Nanobody variants against a putative acetyltransferase from Clostridia

Target, the putative acetyltransferase (possibly one domain of it): MEIQFTPIVTQKQASKLAKVAEKIYYDYYAGLIGEENIKYMLAEYQTANSVIEQIRTRKHNYYEIFCDGEFCGYFDIMYEGRRIILDKIYVSKEYRKKGIARYVVAHIEKLCRSVNANKIIVDILVKNEAACIAYKHLGFVKLKEGVMTLGNGFQTEYAEMEKKIK

Starting nanobody, numbered sequentially along the chain: QLQLVETGGGLVKPGGSLRLSCVVSGFTVSYYTMAWVRQAPGKELEWVSSIGASSGKLYYEDSVKGRFTISTDNAKNTLYLQMSSLKPEDTAVYYCARPRDFPGSPKYWGQGTQVTVSS

A model of the two together, with the target as the first chain:
Amino acid sequence: MEIQFTPIVTQKQASKLAKVAEKIYYDYYAGLIGEENIKYMLAEYQTANSVIEQIRTRKHNYYEIFCDGEFCGYFDIMYEGRRIILDKIYVSKEYRKKGIARYVVAHIEKLCRSVNANKIIVDILVKNEAACIAYKHLGFVKLKEGVMTLGNGFQTEYAEMEKKIK
Amino acid sequence: QLQLVETGGGLVKPGGSLRLSCVVSGFTVSYYTMAWVRQAPGKELEWVSSIGASSGKLYYEDSVKGRFTISTDNAKNTLYLQMSSLKPEDTAVYYCARPRDFPGSPKYWGQGTQVTVSS
């Protein structure tokens, strides 16, 4: 399986992401946070315009994920001092359980070395037990738990996890 | 670098009004979803109100709808919470926050301003 990561920098790429994000979000968050909260997240953060605003004004770095030349998901990172925040990683349902998260984390480890960062940070819903287990298998350790609140008032528990780089 | 500084709290009688201000430096308020959250003594942090970055939509916790108004002044890079018809249960430290993207815990928040509603 050949994995390629392509930076999202154009309106056309952002529009492509927005078209698939709805299905990816519903598949990912079904049973975790409720439909109105999925709609809130998509409208505020995963429209074409919102993605472009995040890249241009909020220092997000979005990447398309290609598996054997086919689009299979996307991820977003932020550089913050000596750490890289893995803010979003979403894989289409048909490409899940193929180890794509391992390839993404391995790529971010290389970025850490190139910019002299020494850790990767991710926030995970506590209710998403499968994601928590997967990140532990990738070498992440839980640092703390807290309550997150969306801009529409929805609250849920999250865990902050860290992978130290050598 | 990044600072959120809340002011405008104080002691007020039930039925009174206050306007909270949050002066922001280090980022442009209008580019981000901004929120007010509060913590009463011995209680968990409670979301109060938000203004959405992309939509500009205003969101309110049920108990403050019709009494509180969130707004921004982009020229001053400032977030406001106009509070009216205040009740003793509104007593809390109020924090200005910039929530994360989902999962949406506040990434940045200020030191807070105390609001006390009592006779």

All structures and binding outcomes here come from computation, and none has been measured.

Q: What does S50D/G52R, in the nanobody's CDR2, do to the starting design?

A: The variant is predicted to bind far more weakly. Binder S50 lies against target G151 and hydrogen-bonds to its backbone, while binder G52 only grazes target E44. After the swaps, no reliable pose emerges. A charge at 50 or a long side chain at 52 may fit poorly so close to the target. The starting design remains the baseline.

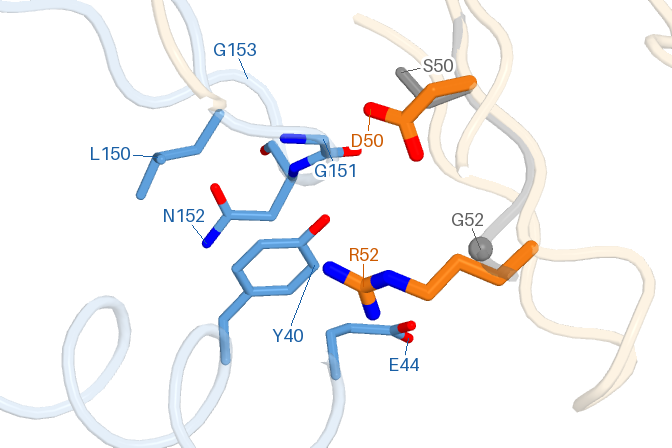
S50D/G52R laid onto the earlier pose near target Y40, E44 and G151, with old side chains gray, new ones orange and target residues blue. In every panel, a dashed line is a polar contact in that particular model; only those that persist from model to model count as bonds in the text.

Q: How does G52K/D101E, spanning CDR2 and CDR3, fare?

A: It is predicted to bind worse and is dropped. Binder D101 rests against target Y45, and glutamate keeps its charge but reaches one carbon farther. Lysine adds a long chain where glycine had none. Either could crowd the interface, though the variant's placement is too uncertain to tell.

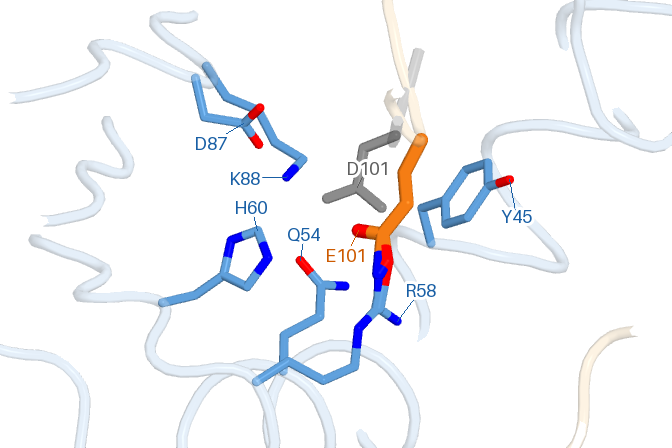
D101E among target Y45, R58, H60 and D87.

Q: What about Y59S in CDR2 together with G104V in CDR3?

A: This pair is predicted to bind much more weakly, so the baseline stands. The ring of binder Y59 covers target Y40, G151 and N152, whereas binder G104 just brushes target M148 and T149. The variant has no dependable pose. Losing the broad aromatic surface is a plausible cost, but the two swaps cannot be separated here.

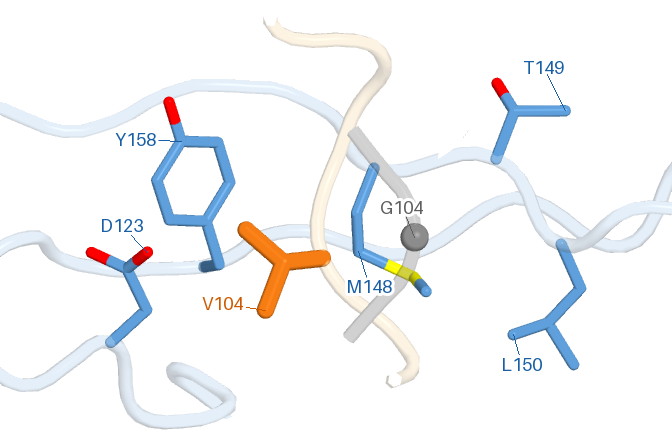
G104V beside target M148, T149 and L150.

Q: What follows from the CDR2 swaps S50R/A53N?

A: The nanobody is predicted to bind far worse, and neither swap is kept. Arginine replaces the small serine that bonds to target G151, and asparagine enlarges an alanine lightly touching target E44 and R58. As with S50D, the complex is left unsettled, which suggests that position 50 may have little room for either charge.

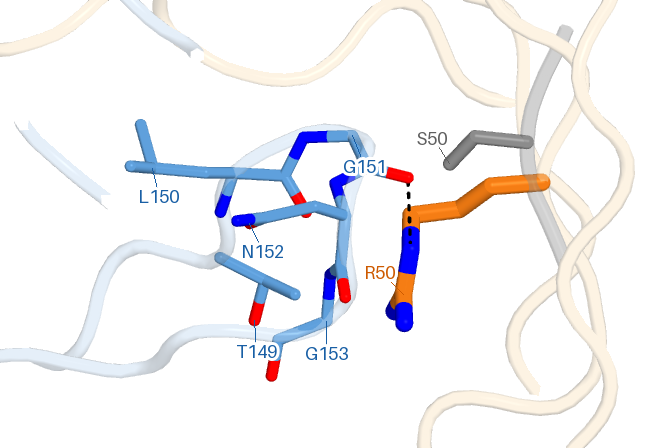
S50R facing the target stretch from T149 to G153.

Q: How does G52F/D101K compare with the baseline?

A: It is predicted to bind much worse and is set aside. Phenylalanine puts a ring at the binder glycine near target E44, and lysine reverses the charge next to target Y45. No trustworthy pose results, so crowding at 52 and a charge mismatch at 101 are only possibilities.

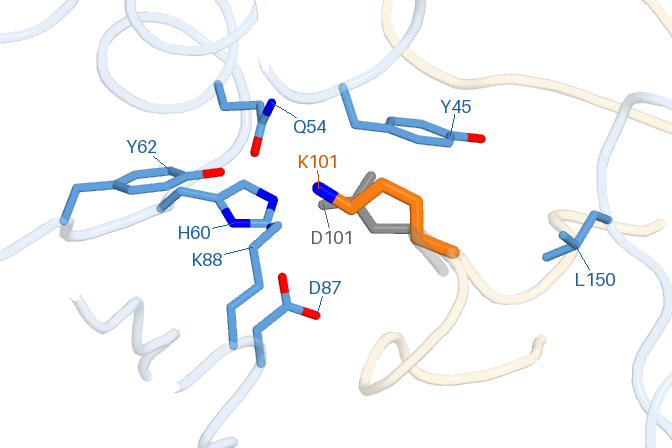
D101K with target Y45, H60, D87 and K88.

Q: How do the CDR3 swaps R100I/Y108K play out?

A: Together they are predicted to make the nanobody bind more weakly, so the baseline stays as it is. Binder R100 forms salt bridges with target D123 and E160, which uncharged isoleucine cannot do, while binder Y108 has no lasting contact with the target. The variant cannot be placed with any certainty, but losing the positive charge beside those two acidic residues may account for the result.

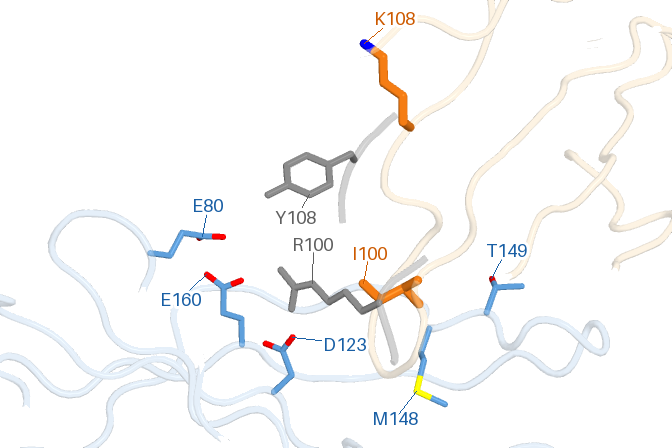
R100I/Y108K with target E80, D123 and E160.

Q: What happens with P99Y/G104V, both in CDR3?

A: The variant is predicted to bind more tightly and becomes the baseline. Binder P99 and G104 had only skimmed the target. Now Y99 lies on target L150 and G151 and hydrogen-bonds to the L150 backbone. V104 nestles against target Y45, M148 and L150, and its backbone bonds to that of target T149.

These larger side chains probably help by covering a largely nonpolar patch, though neither can be credited alone. The pose also shifts. Among other changes, binder D101 gains contact with target R58, binder F102 leaves target Y29 and meets D87, and binder R100 loses its salt bridge to target D123.

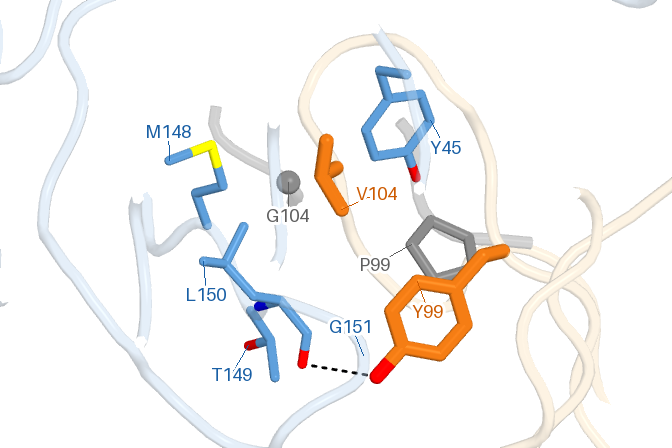
P99Y/G104V beside target Y45, M148, T149, L150 and G151.

Q: What is the effect of Y31D in CDR1 combined with V104G?

A: The pair is predicted to bind more weakly and is discarded. Binder D31 keeps the backbone hydrogen bond to target R58 but lacks the tyrosine's contact with target T57. Glycine at 104 gives up valine's packing against target Y45, M148 and L150, along with the backbone bond to T149. Uncovering that patch is a likely contributor.

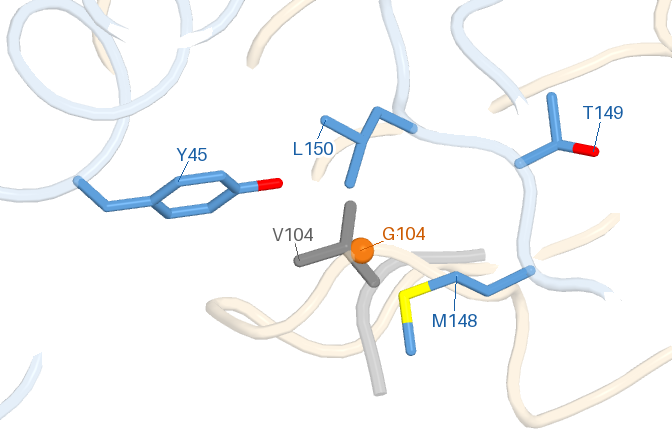
V104G next to target Y45, M148, T149 and L150.

Q: And S54A/Y59R, within CDR2?

A: This variant is predicted to bind far worse, leaving the baseline unchanged. Binder S54 touches target E44 and S50 and bonds to E44 through a backbone hydrogen bond. Alanine removes its hydroxyl, while arginine replaces the ring lying on target Y40, G151 and N152. The new contacts cannot be placed reliably, but the result, like that with Y59S, fits a preference for tyrosine at 59.

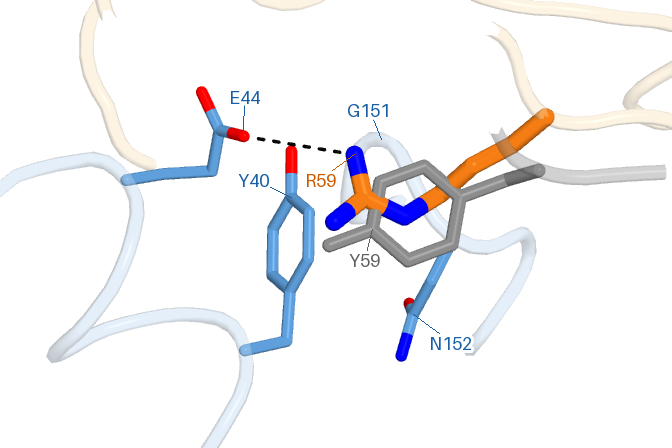
Y59R near target Y40, E44, G151 and N152.

Q: Where does R100A/P106S in CDR3 leave the design?

A: It is predicted to bind much more weakly, and the swaps are dropped. Binder R100 now makes only glancing contact with target Y45 and Y158, and alanine likewise just grazes Y45. Binder P106 rests on target T149, whereas serine finds no lasting partner. The pose moves, and binder Y99 loses its bond to target L150. The old residues may help shape the loop, as proline's rigid ring often does.

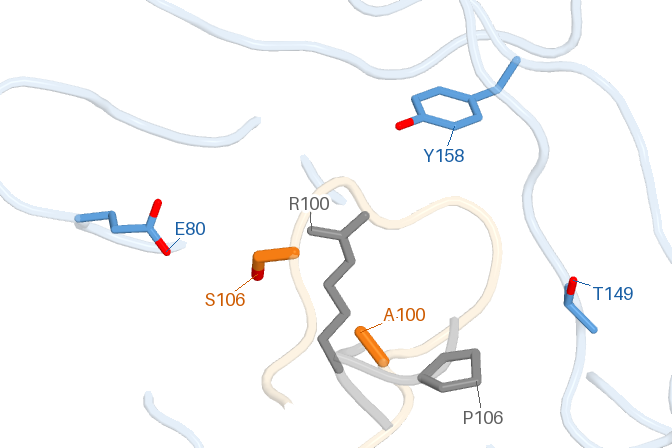
R100A/P106S with target E80, T149 and Y158.

Q: What comes of Y31T in CDR1 with L58K in CDR2?

A: The variant is predicted to bind better and is the new baseline. Binder T31 retains the backbone hydrogen bond to target R58 and leans on that arginine, where tyrosine leaned on target T57. Binder position 58 has no consistent target contact as either leucine or lysine, and binder P103 loses touch with target D123. These contacts do not clearly explain the gain or show which swap supplies it.

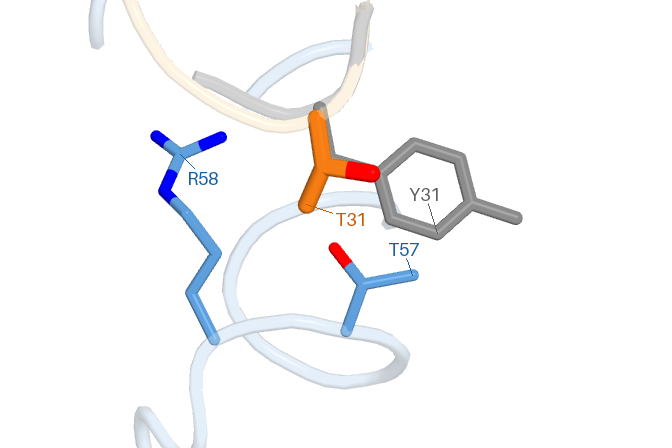
Y31T beside target T57 and R58.

Q: How does the nanobody respond to Y59D/F102V, across CDR2 and CDR3?

A: It is predicted to bind far more weakly, so both swaps are left behind. In the baseline, binder F102 sits among target I85, D87, I121, V122 and D123, and binder Y59 still covers target Y40, G151 and N152. The variant finds no convincing pose. Removing two aromatic rings probably sacrifices much buried surface, since valine, though nonpolar, lacks phenylalanine's reach.

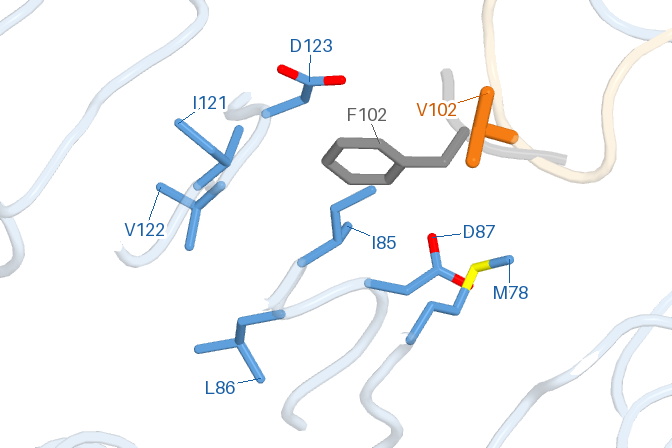
F102V laid onto the earlier pose, among target I85, D87, I121, V122 and D123.

Q: What does Y32N/R100Y, in CDR1 and CDR3, bring?

A: The pair is predicted to bind much worse and is not kept. Binder N32 preserves the contact with target R58 and adds a hydrogen bond to it. Binder Y100 reaches target M78, where arginine had only brushed target Y158. However, the pose shifts, binder T31 stops packing against target R58, and binder Y99 loses its bond to target L150. The new contacts may come at the expense of the wider fit.

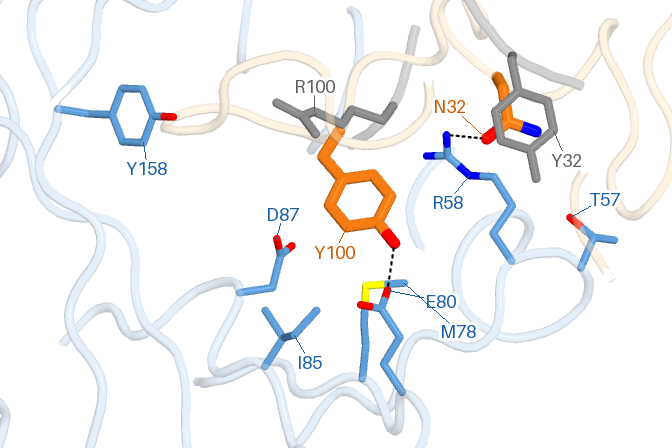
Y32N/R100Y with target R58, M78 and Y158.

Q: How about G52F in CDR2 with P103A in CDR3?

A: This one is predicted to bind far worse, and the baseline holds. Binder P103 lies against target Y158, and alanine offers less surface and less backbone restraint. Phenylalanine again adds bulk near target E44. The pose is unresolved, as with every replacement of binder G52, hinting that this spot needs glycine's small size or flexibility.

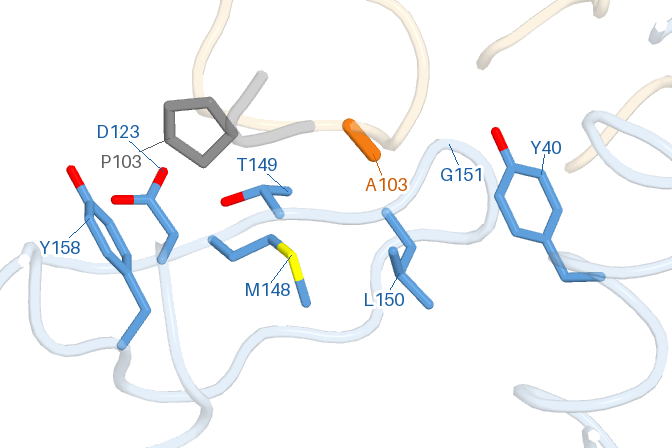
P103A laid onto the earlier pose, near target D123, M148 and Y158.

Q: What if T31Y/V104G restores two starting residues?

A: The variant is predicted to bind much more weakly, so T31 and V104 stay. Binder Y31 touches target T57 as well as R58 and keeps the backbone bond. Binder G104 again forfeits the packing on target Y45, M148 and L150 and the bond to T149, while binder F102 loses target I85 and I121. Both returns to glycine point toward a role for valine, although each also changes position 31.

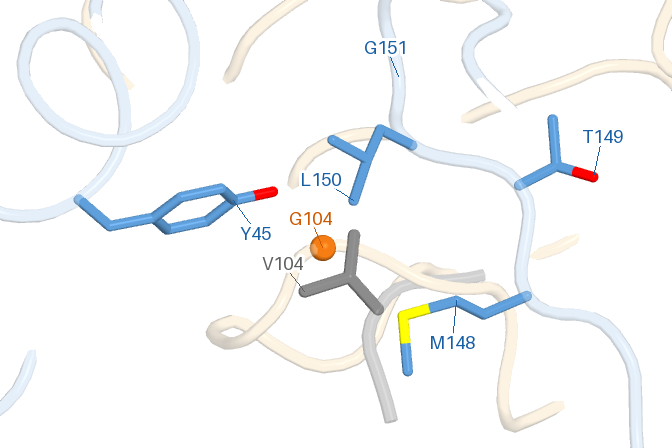
V104G with target Y45, M148, T149 and L150.

Q: How does K57I/D101G, in CDR2 and CDR3, turn out?

A: It is predicted to bind far worse and is discarded. Binder K57 hardly reaches target A43, and isoleucine makes no regular contact. Binder D101 forms a salt bridge with target R58 and a hydrogen bond with target H60, both of which vanish with glycine. The pose shifts, and binder F102 loses target I85. The missing carboxylate seems the likelier cause, perhaps aided by a looser loop.

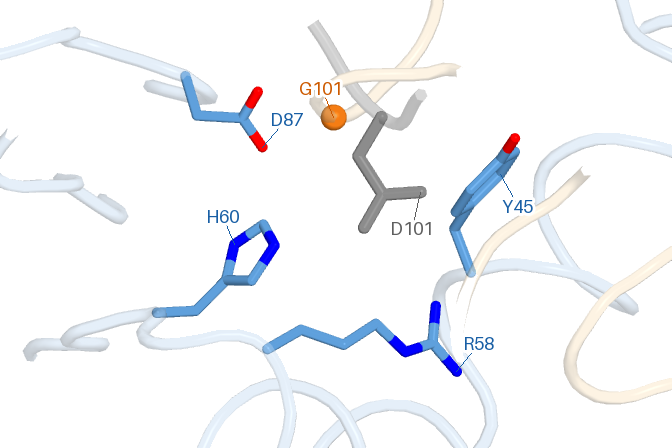
D101G among target Y45, R58, H60 and D87.

Q: What results from T33Y in CDR1 with A53V in CDR2?

A: The nanobody is predicted to bind much more weakly, and the baseline is retained. Binder T33 lightly touches target Y40 and E44, as binder A53 does target E44, E53 and R58. With both enlarged, no reliable arrangement appears. These small residues may have less spare room than their sparse contacts suggest.

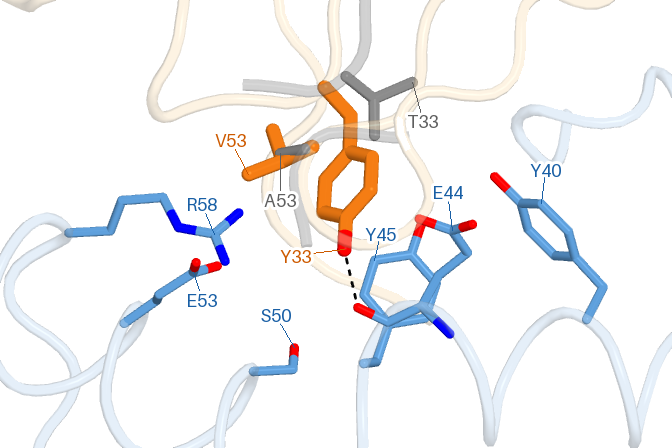
T33Y/A53V near target Y40, E44, E53 and R58.

Q: What does Y99Q/V104T do in CDR3?

A: The variant is predicted to bind far worse and is not carried forward. Binder Q99 bonds to the backbone of target T149 instead of L150 and lacks the ring's packing on L150 and G151. In a shifted pose, binder T104 leaves target Y45, M148 and L150 to touch E160 and make a backbone hydrogen bond with D123. Threonine is about valine's size, so the outcome suggests that this patch prefers nonpolar surface.

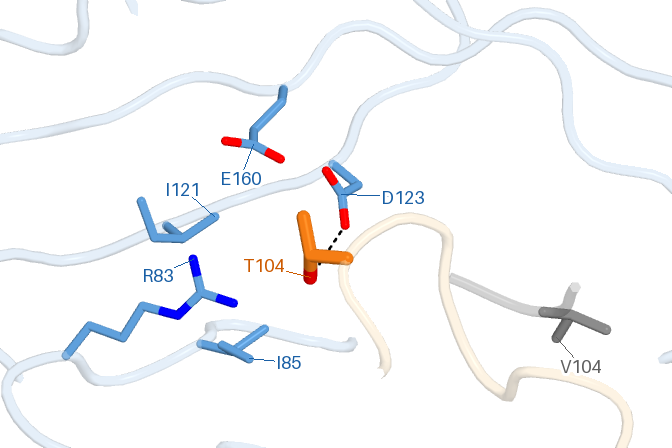
V104T with the old binder laid onto the new pose, near target I121, D123 and E160.

Q: Which design comes out best overall?

A: The one carrying Y31T/L58K/P99Y/G104V, which is predicted to bind far more tightly than the start and has a confidently modelled interface.

Its sequence: QLQLVETGGGLVKPGGSLRLSCVVSGFTVSTYTMAWVRQAPGKELEWVSSIGASSGKKYYEDSVKGRFTISTDNAKNTLYLQMSSLKPEDTAVYYCARYRDFPVSPKYWGQGTQVTVSS

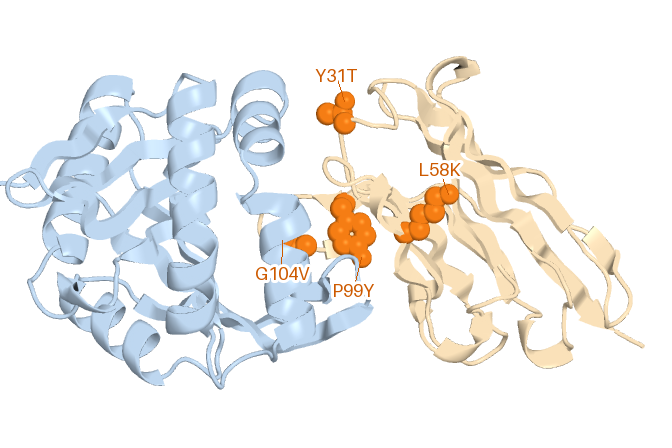
The whole final complex, with the target pale blue, the binder pale orange and the side chains of Y31T/L58K/P99Y/G104V as orange spheres.

Q: What does this target want from a binder?

A: The predictions favor a CDR3 that covers target Y45 and the stretch from M148 to G151, combining nonpolar packing with hydrogen bonds to the target's backbone. Tyrosine at binder position 99 and valine at 104 do this together. The same loop appears best served by an aspartate at 101 for target R58 and H60, an aromatic ring at 102 for the surface around target I85 and I121, and prolines at 103 and 106.

Elsewhere, the favored design has binder Y59 on target Y40, G151 and N152, and framework W47 on target N152 and G153. Small hydroxyl side chains at binder 50, 54 and 55 bond to target G151, E53 and E44 respectively, while binder T31 and Y32 lie against target R58.

Because every variant carries two swaps, single-position preferences remain inferences. The predictions argue against adding bulk at binder 33, 52 or 53, putting charge at 50, removing the rings at 59 or 102, replacing R100 or D101, and trading Y99 or V104 for smaller or more polar residues.